# An antibody Fv against a bacterial PhoU domain-containing protein

The target, a bacterial PhoU domain-containing protein: MLKVSASQRAAMSIAVDARRARELADAIHPELRAQGPDVMKAYAEDVAHGTILDTITQCYARGIRDKDQILNLCYIRFIINADVFKHESFAYILNNGLMHPYAKARHLILSFFAINAMRAGA

The starting Fv, with its heavy (H:) and light (L:) chains each numbered sequentially: VH: EVQLVESGGGLVQPGGSLRLSCAASGFTFSISIMHWVRQAPGKGLEWVASIFPFLSVTSYADSVKGRFTISADTSKNTAYLQMNSLRAEDTAVYYCAREPLWFVYPENEGDKKYYWGQGTLVTVSS VL: DIQMTQSPSSLSASVGDRVTITCRASQSIYNALAWYQQKPGKAPKLLIYSASRLQSGVPSRFSGSRSGTDFTLTISSLQPEDFATYYCQQYYGGLVWTFGQGTKVEIK

Predicted starting complex, target first:
Amino acid sequence: MLKVSASQRAAMSIAVDARRARELADAIHPELRAQGPDVMKAYAEDVAHGTILDTITQCYARGIRDKDQILNLCYIRFIINADVFKHESFAYILNNGLMHPYAKARHLILSFFAINAMRAGA
Amino acid sequence: EVQLVESGGGLVQPGGSLRLSCAASGFTFSISIMHWVRQAPGKGLEWVASIFPFLSVTSYADSVKGRFTISADTSKNTAYLQMNSLRAEDTAVYYCAREPLWFVYPENEGDKKYYWGQGTLVTVSS
Amino acid sequence: DIQMTQSPSSLSASVGDRVTITCRASQSIYNALAWYQQKPGKAPKLLIYSASRLQSGVPSRFSGSRSGTDFTLTISSLQPEDFATYYCQQYYGGLVWTFGQGTKVEIK
Repeated sequence: MLKVSASQRAAMSIAVDARRARELADAIHPELRAQGPDVMKAYAEDVAHGTILDTITQCYARGIRDKDQILNLCYIRFIINADVFKHESFAYILNNGLMHPYAKARHLILSFFAINAMRAGA
Repeated sequence: EVQLVESGGGLVQPGGSLRLSCAASGFTFSISIMHWVRQAPGKGLEWVASIFPFLSVTSYADSVKGRFTISADTSKNTAYLQMNSLRAEDTAVYYCAREPLWFVYPENEGDKKYYWGQGTLVTVSS
Repeated sequence: DIQMTQSPSSLSASVGDRVTITCRASQSIYNALAWYQQKPGKAPKLLIYSASRLQSGVPSRFSGSRSGTDFTLTISSLQPEDFATYYCQQYYGGLVWTFGQGTKVEIK
């Protein structure tokens, strides 16, 4: 029987995730452009694509894999023009090791709208 | 100039269906949260539903969950309210309203404001 | 769900009077509260947002304040055009709005 070491399994998992992230970025980018042209027109194609790929990679590292949640997080990142994973209002949710990944994404989306309401007139 | 124009109101029997439209112009639809608010004759304002079209995120008042569906078509700058299984207590003037997305700082001053339509009357009666 | 309790339900006042309307939230909403004026047959008009910020074009006789979960709309000197119904509205949490029951301000 062929034995695969722990480091070989880790390398194969990283490569699969990298391919999946690239494929998802290719799918998401035109969808973002079609639905939010006013926001997305501020970003060059290569800059936006790199930002989407980074966002997906950061999501995968935290177990967030739902396409619709990742799409929403990408759009939020473009709206706020800042890395949501480092943002003071969101990072504590995303870095909570005790919270289920699906719940992290949902709470971040809800927090985005709550913070938007608090910014009225800002 | 900004306009929110509701249409599709009218007289309908209990159990019937009606689709309201809210056509928007003069502000950027893709950075807007769209709301439906209703007011029964002689009564106060009641929030019904909201949508942020790009994220496909919706919310509904408990009184309409399962019967009403909010949607939007960003290519037409239009929000919709599909109303099914209508009841007498759904009789109201229905307003659409725009809430700005405050994270975005657009150049157009009109994109920083709340807007309301004039309303469209829905009457549910036998 | 956030409940908004508005009082009084109606009041009678004369031109020149100081009018105070209150609204209490069932939980903290911070400053995410708006005040609207509505005249018969018209859409609501935004007066105040963020509890105390005056909307552009609204007369300075209108003001809003907050103490914890209690919010107040004040009209310092009532004018003939101010006879209307007033609503508070919370927008905390985003995507969900809740209105108070309304306060009808009538001429004495």

All structures and outcomes here are computed predictions, with no measurement to confirm them.

## CDR-H3 and CDR-H2 on the target's helices

Probably, combining H:Ile31Ser, H:Leu101Ile and H:Phe103Ile leaves the binder holding the target less tightly, going by the prediction. In the starting design, H:Phe103 lies against the target's Ile80, Phe112, Ile115, Asn116 and Arg119 (target residues carry no prefix). H:Leu101 meets Ile79, Phe112 and Asn116, while H:Ile31 only grazes Val39.

The variant cannot be placed reliably, so it has no new contacts to read. Losing a well-surrounded aromatic ring is the obvious suspect, but the mutations cannot be separated here. The starting design remains the reference, the design to beat.

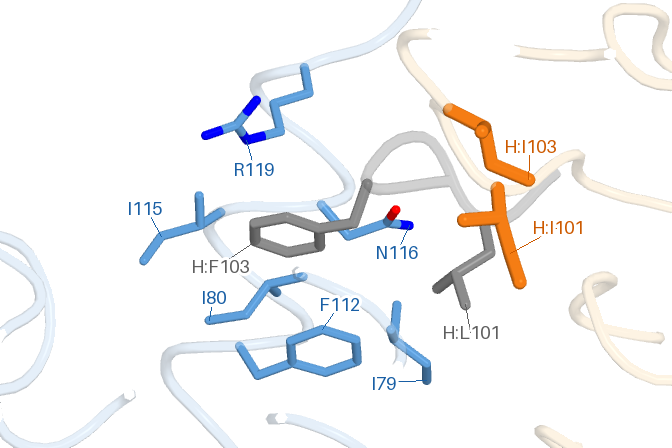
H:Phe103Ile and H:Leu101Ile laid onto the reference pose, with old side chains in gray, new ones in orange, and target residues including Ile79, Ile80, Phe112 and Asn116 in blue. The close-ups each come from a single predicted structure, whose polar contacts are dashed; a bond that most other predictions lack is treated as absent in the text.

In the modelled complex, the variant with H:Pro53Lys, H:Leu55Phe and H:Trp102Lys binds far more favorably than the reference. In CDR-H2, H:Phe55 keeps the leucine's contacts with Asn72, Tyr75 and Phe113 and also reaches Ile76, Ile109 and Phe112, apparently filling a hydrophobic hollow between helices. H:Lys53 finds no steady partner, where the proline brushed Gln35.

In CDR-H3, H:Lys102 keeps the backbone hydrogen bond to Asn116 and the contact with Arg119, but gives up the tryptophan's packing against Asn116, Ala120 and Gly121. Nearby, H:Tyr105 gains a main-chain hydrogen bond with Ile79. The credit belongs to the set, and all three mutations go into the new reference.

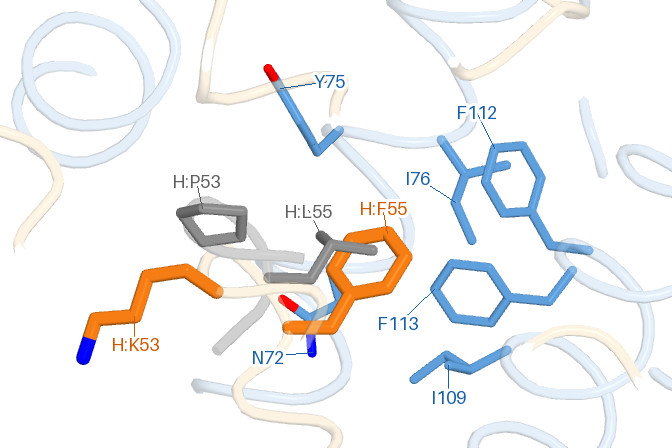
H:Leu55Phe and H:Pro53Lys, shown with the target's Asn72, Tyr75, Ile76, Ile109, Phe112 and Phe113.

Now, when it comes to H:Phe52Tyr, H:Phe103Tyr and L:Ser50Leu, predicted binding gets much worse. In the reference, H:Phe52 rests on Phe113, H:Phe103 sits among Ile80, Phe90, Phe112, Ile115 and Arg119, and L:Ser50 skims Arg119 and Ala120. No trustworthy pose emerges for the variant. Either new hydroxyl could be costly in such nonpolar surroundings, though the bulkier light-chain residue may also contribute. The reference stands.

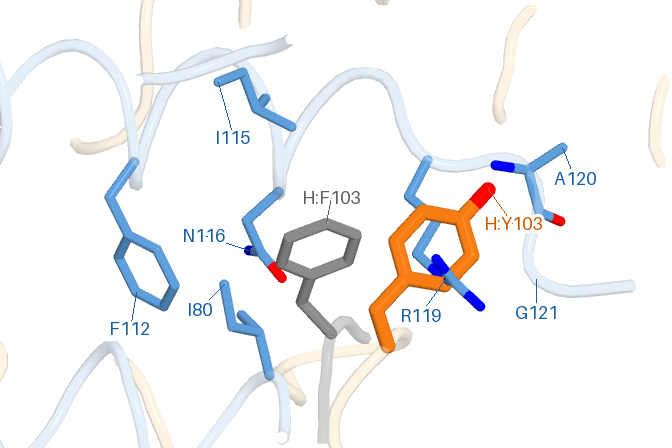
H:Phe103Tyr laid onto the reference pose, with target residues including Ile80, Phe112, Ile115 and Arg119.

## Along the CDR-H3 loop

Taken alone, the H:Leu101Ile mutant looks like an improvement in predicted binding. The leucine touches Ile79, Phe112 and Asn116, whereas the isoleucine touches Phe112, Phe113 and Asn116. Next door, the H:Lys102 side chain gains hydrogen bonds to the backbone of Asn116 and Arg119. Moving the branch closer to the main chain may seat the loop better while keeping it hydrophobic. This variant becomes the reference.

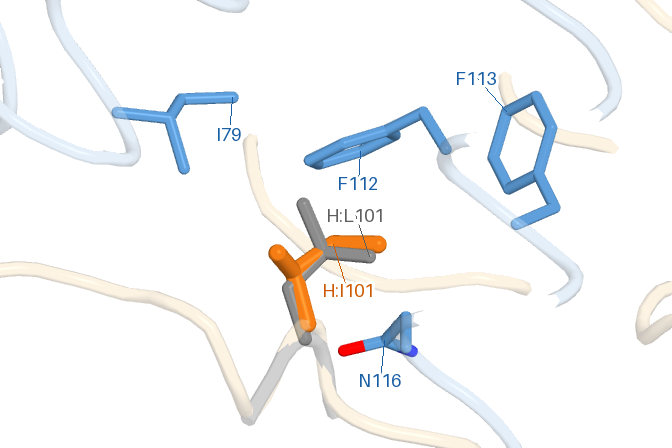
H:Leu101Ile beside the target's Ile79, Phe112, Phe113 and Asn116.

The binder with H:Ile101Thr is predicted to underperform the reference by a wide margin. Threonine holds on to Phe112 but loses Phe113 and Asn116. It is β-branched like isoleucine, so branching alone is evidently not enough. The site seems to need the longer, wholly nonpolar side chain against the target's rings, and H:Ile101 stays.

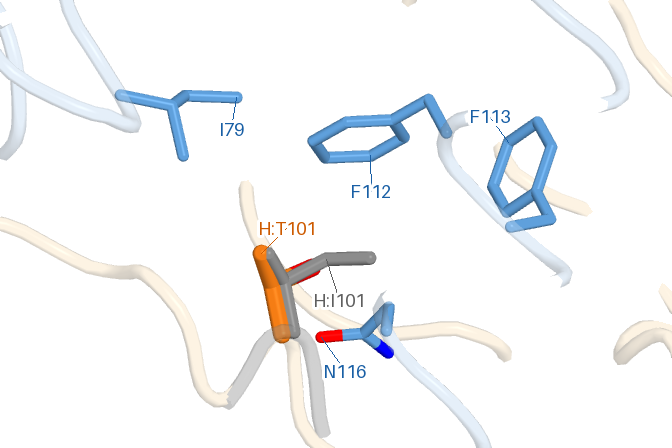
H:Ile101Thr beside the target's Ile79, Phe112, Phe113 and Asn116.

What H:Lys102Asp does, basically, is cut predicted binding sharply. The lysine lies along Arg119, hydrogen-bonds through its main chain to Asn116 and Arg119, and donates side-chain hydrogen bonds to the backbone of Asn116, Ala117 and Arg119. Aspartate scarcely reaches Asn116. The pose shifts too, breaking the bonds from H:Ser30 to Tyr75 and from H:Tyr105 to Ile79.

An acid might look attractive near Arg119, but this is where a target helix ends and exposes its carbonyl oxygens. These probably welcome an ammonium group and repel a carboxylate. The lysine is kept.

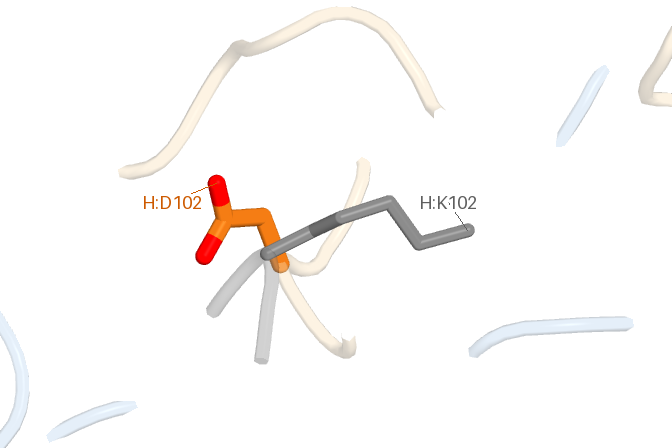
H:Lys102Asp with the old binder laid onto the new pose, where no target residue is close enough to be drawn.

Together, H:Tyr105Phe, H:Lys113Phe and L:Tyr30Met are expected to leave the binder gripping the target far less tightly. In the reference, H:Tyr105 pairs its backbone with that of Ile79 and leans on Asn81, while H:Lys113 and L:Tyr30 make only glancing contact with Ala122 and Met118, respectively. The variant has no dependable pose. Phenylalanine could make the same backbone bond, so the contacts do not explain so large a loss. None of these mutations is kept.

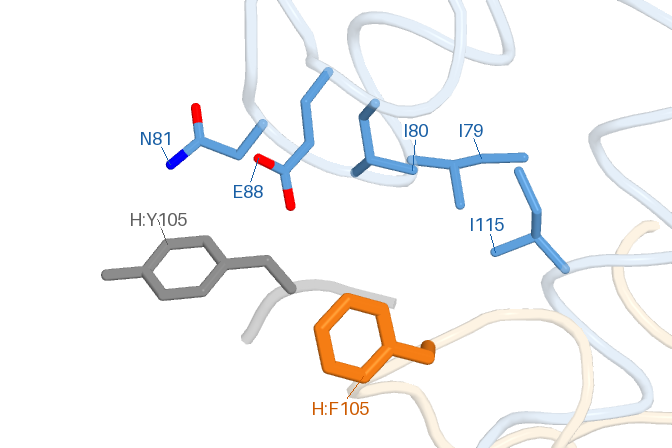
H:Tyr105Phe laid onto the reference pose, with the target's Ile79, Ile80, Asn81, Glu88 and Ile115.

## CDR-H1 and the rim

In the computed complex, the variant carrying H:Ser30Phe, L:Arg53Ile and L:Tyr92Val binds much less favorably than the reference. H:Ser30 hydrogen-bonds to Tyr75, whereas L:Arg53 just reaches Ala120 and L:Tyr92 just reaches Met118. A phenylalanine side chain cannot make the serine's bond and may crowd that corner. With the variant's placement uncertain and the light chain also changed, that is only a guess. The reference is unchanged.

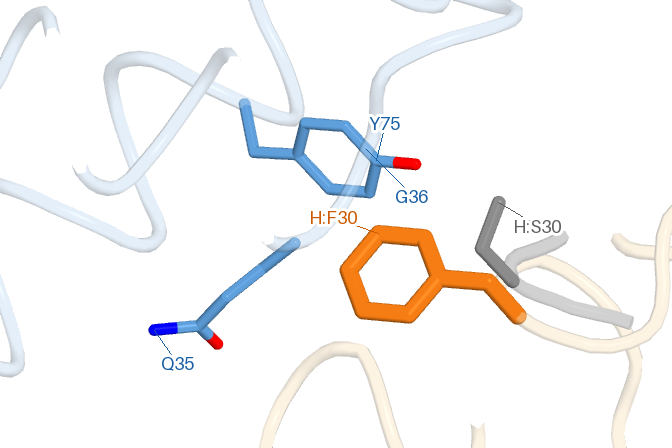
H:Ser30Phe laid onto the reference pose, near the target's Gln35, Gly36 and Tyr75.

When it comes to H:Ile31Ser by itself, predicted binding gets better. The isoleucine only brushes Val39 and Tyr75, and the serine only Tyr75, so the interest lies in the neighbors. H:Thr28 gains a hydrogen bond to Asp38, and the H:Ser30 side chain switches from Tyr75 to the backbone of Gly36. A small polar residue plausibly lets CDR-H1 settle against this stretch, and the mutation joins the reference.

Both H:Ile31Ser and H:Leu101Ile have now helped singly. That points to H:Phe103Ile as the trouble in the first variant, although the background has changed since.

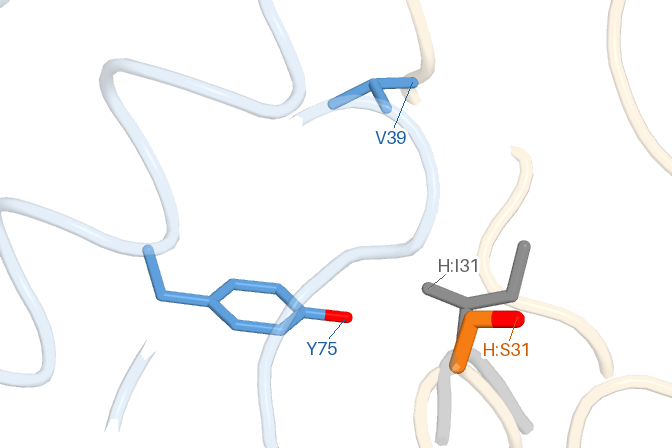
H:Ile31Ser with the target's Val39 and Tyr75.

## The CDR-H2 rings and the target's C-terminal end

Honestly, the H:Phe52Tyr mutant looks like a long step backward in the prediction. Phenylalanine contacts Tyr75 and Phe113, but tyrosine keeps only Phe113. Around it, H:Phe54 loses Leu32, H:Val57 loses Phe113, and H:Ser30 loses its bond to Gly36. There seems to be no room or polar partner for the hydroxyl, which may disturb the whole loop. It could also account for much of the earlier loss alongside H:Phe103Tyr and L:Ser50Leu. H:Phe52 stays.

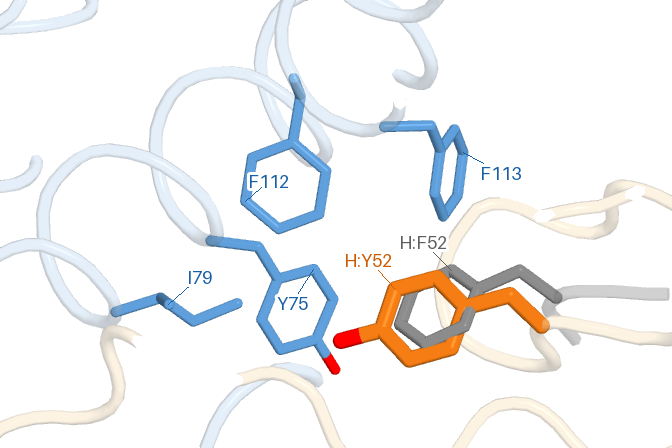
H:Phe52Tyr among the target's Tyr75, Ile79, Phe112 and Phe113.

The binder with H:Lys102Trp, a return to the starting residue, underperforms the reference in modelled binding. Tryptophan keeps the main-chain bond to Asn116 and spreads over Asn116, Arg119, Ala120 and Gly121. However, the lysine's side-chain bonds to the target backbone disappear, as do the new CDR-H1 bonds to Asp38 and Gly36.

Gains elsewhere, including H:Tyr105 against Tyr43 and H:Pro106 against Ala42, do not make up for this. Capping the helix end appears to be worth more than covering it, while aspartate, which does neither, costs the most. The reference keeps H:Lys102.

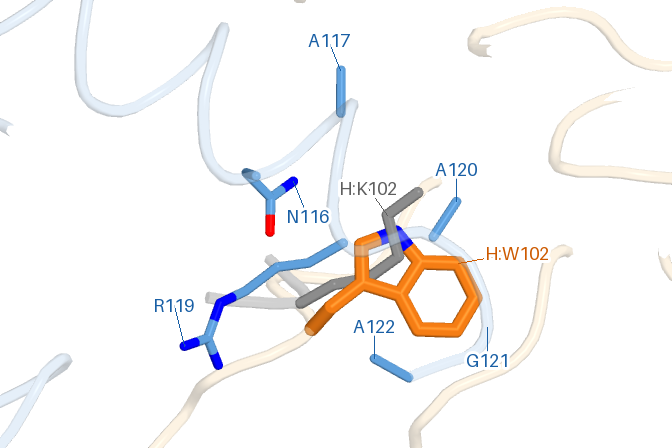
H:Lys102Trp with the target's Asn116, Ala117 and Arg119 through Ala122.

What H:Glu99Trp does is reduce predicted binding. This CDR-H3 glutamate lies just within reach of Asn116 and Ala117, and tryptophan, for all its size, manages only a light touch on Ala117. Meanwhile H:Lys102 loses its bonds to the backbone of Asn116 and Ala117. Perhaps the glutamate helps position the lysine, or the indole gets in its way. The mutation is dropped.

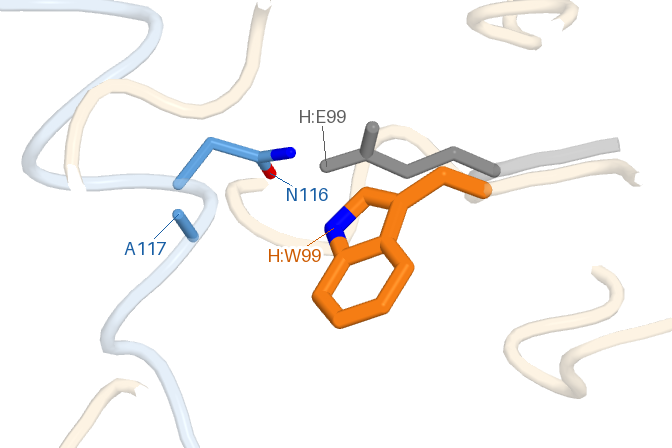
H:Glu99Trp near the target's Asn116 and Ala117.

By the prediction, H:Phe54His probably leaves the binder holding on far less tightly. The phenylalanine nestles among Leu32, Gln35, Gly36, Leu71 and Tyr75, and with histidine no convincing pose is found. A smaller, more polar ring is presumably a poor match for this leucine-lined patch. H:Phe54 is retained.

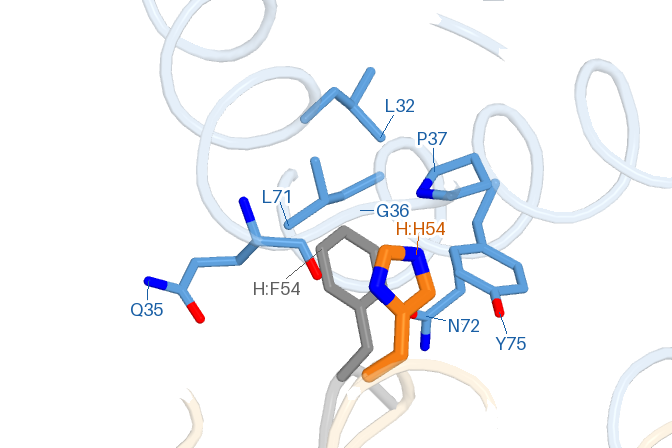
H:Phe54His laid onto the reference pose, with target residues including Leu32, Gln35, Gly36, Leu71 and Tyr75.

In the modelled complex, the H:Lys112Met variant binds about as favorably as the reference. This CDR-H3 lysine shares a main-chain hydrogen bond with Ala122, the target's last residue, which methionine merely grazes. Other contacts reshuffle: H:Phe103 trades Phe90 for Ile79, H:Phe103 and H:Tyr105 lose backbone bonds, and H:Lys102 gains one to Arg119. The changes may roughly cancel, and a bond to a chain end may be worth little anyway. The reference stays as it is.

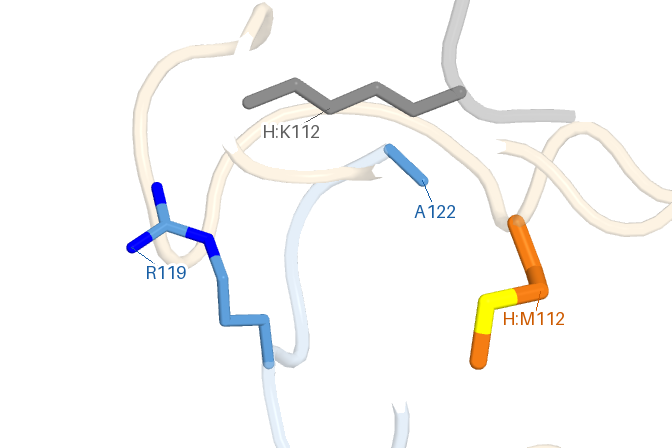
H:Lys112Met with the old binder laid onto the new pose, beside the target's Arg119 and Ala122.

## The interface as a whole

The best design carries H:Ile31Ser, H:Pro53Lys, H:Leu55Phe, H:Leu101Ile and H:Trp102Lys, with the light chain unchanged. Its interface is confidently modelled, and it is predicted to bind far better than the starting Fv.

Its sequence: VH: EVQLVESGGGLVQPGGSLRLSCAASGFTFSSSIMHWVRQAPGKGLEWVASIFKFFSVTSYADSVKGRFTISADTSKNTAYLQMNSLRAEDTAVYYCAREPIKFVYPENEGDKKYYWGQGTLVTVSS VL: DIQMTQSPSSLSASVGDRVTITCRASQSIYNALAWYQQKPGKAPKLLIYSASRLQSGVPSRFSGSRSGTDFTLTISSLQPEDFATYYCQQYYGGLVWTFGQGTKVEIK

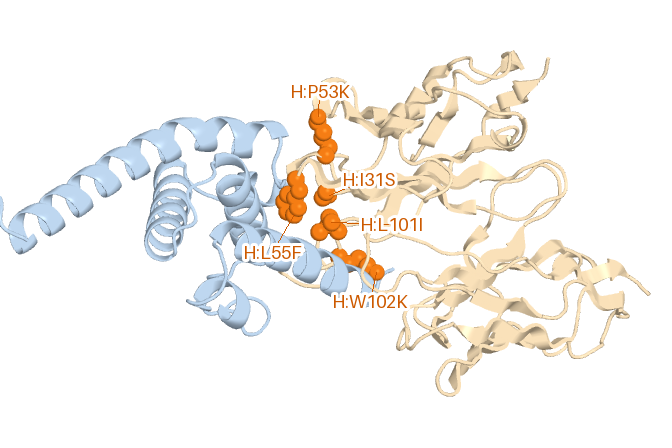
The whole final complex, with the target in pale blue, the binder in pale orange, and side chains that differ from the start as orange spheres.

The predictions favor a nonpolar core supplied mainly by the heavy chain. In CDR-H2, that means H:Phe52 on Tyr75 and Phe113, and H:Phe54 by Leu32 and Leu71. H:Phe55 reaches Ile76, Ile109 and Phe112, though its contribution is never isolated. In CDR-H3, they favor isoleucine at H:101 against Phe112 and, less certainly, phenylalanine at H:103 by Ile80 and Ile115.

Around that core, they favor hydrogen bonds to the target's backbone. H:Lys102 offers a long, positive donor to the helix end at Asn116, Ala117 and Arg119, with H:Glu99 best left in place nearby. Small polar residues suit CDR-H1, where serine at H:31 accompanies bonds from H:Ser30 to Gly36 and from H:Thr28 to Asp38.

They disfavor added polarity in the core, even in swaps as modest as tyrosine at H:52, histidine at H:54 or threonine at H:101. They also go against an acid at H:102, and against tryptophan at H:99 or H:102, where the extra bulk comes at the expense of the lysine's hydrogen bonds.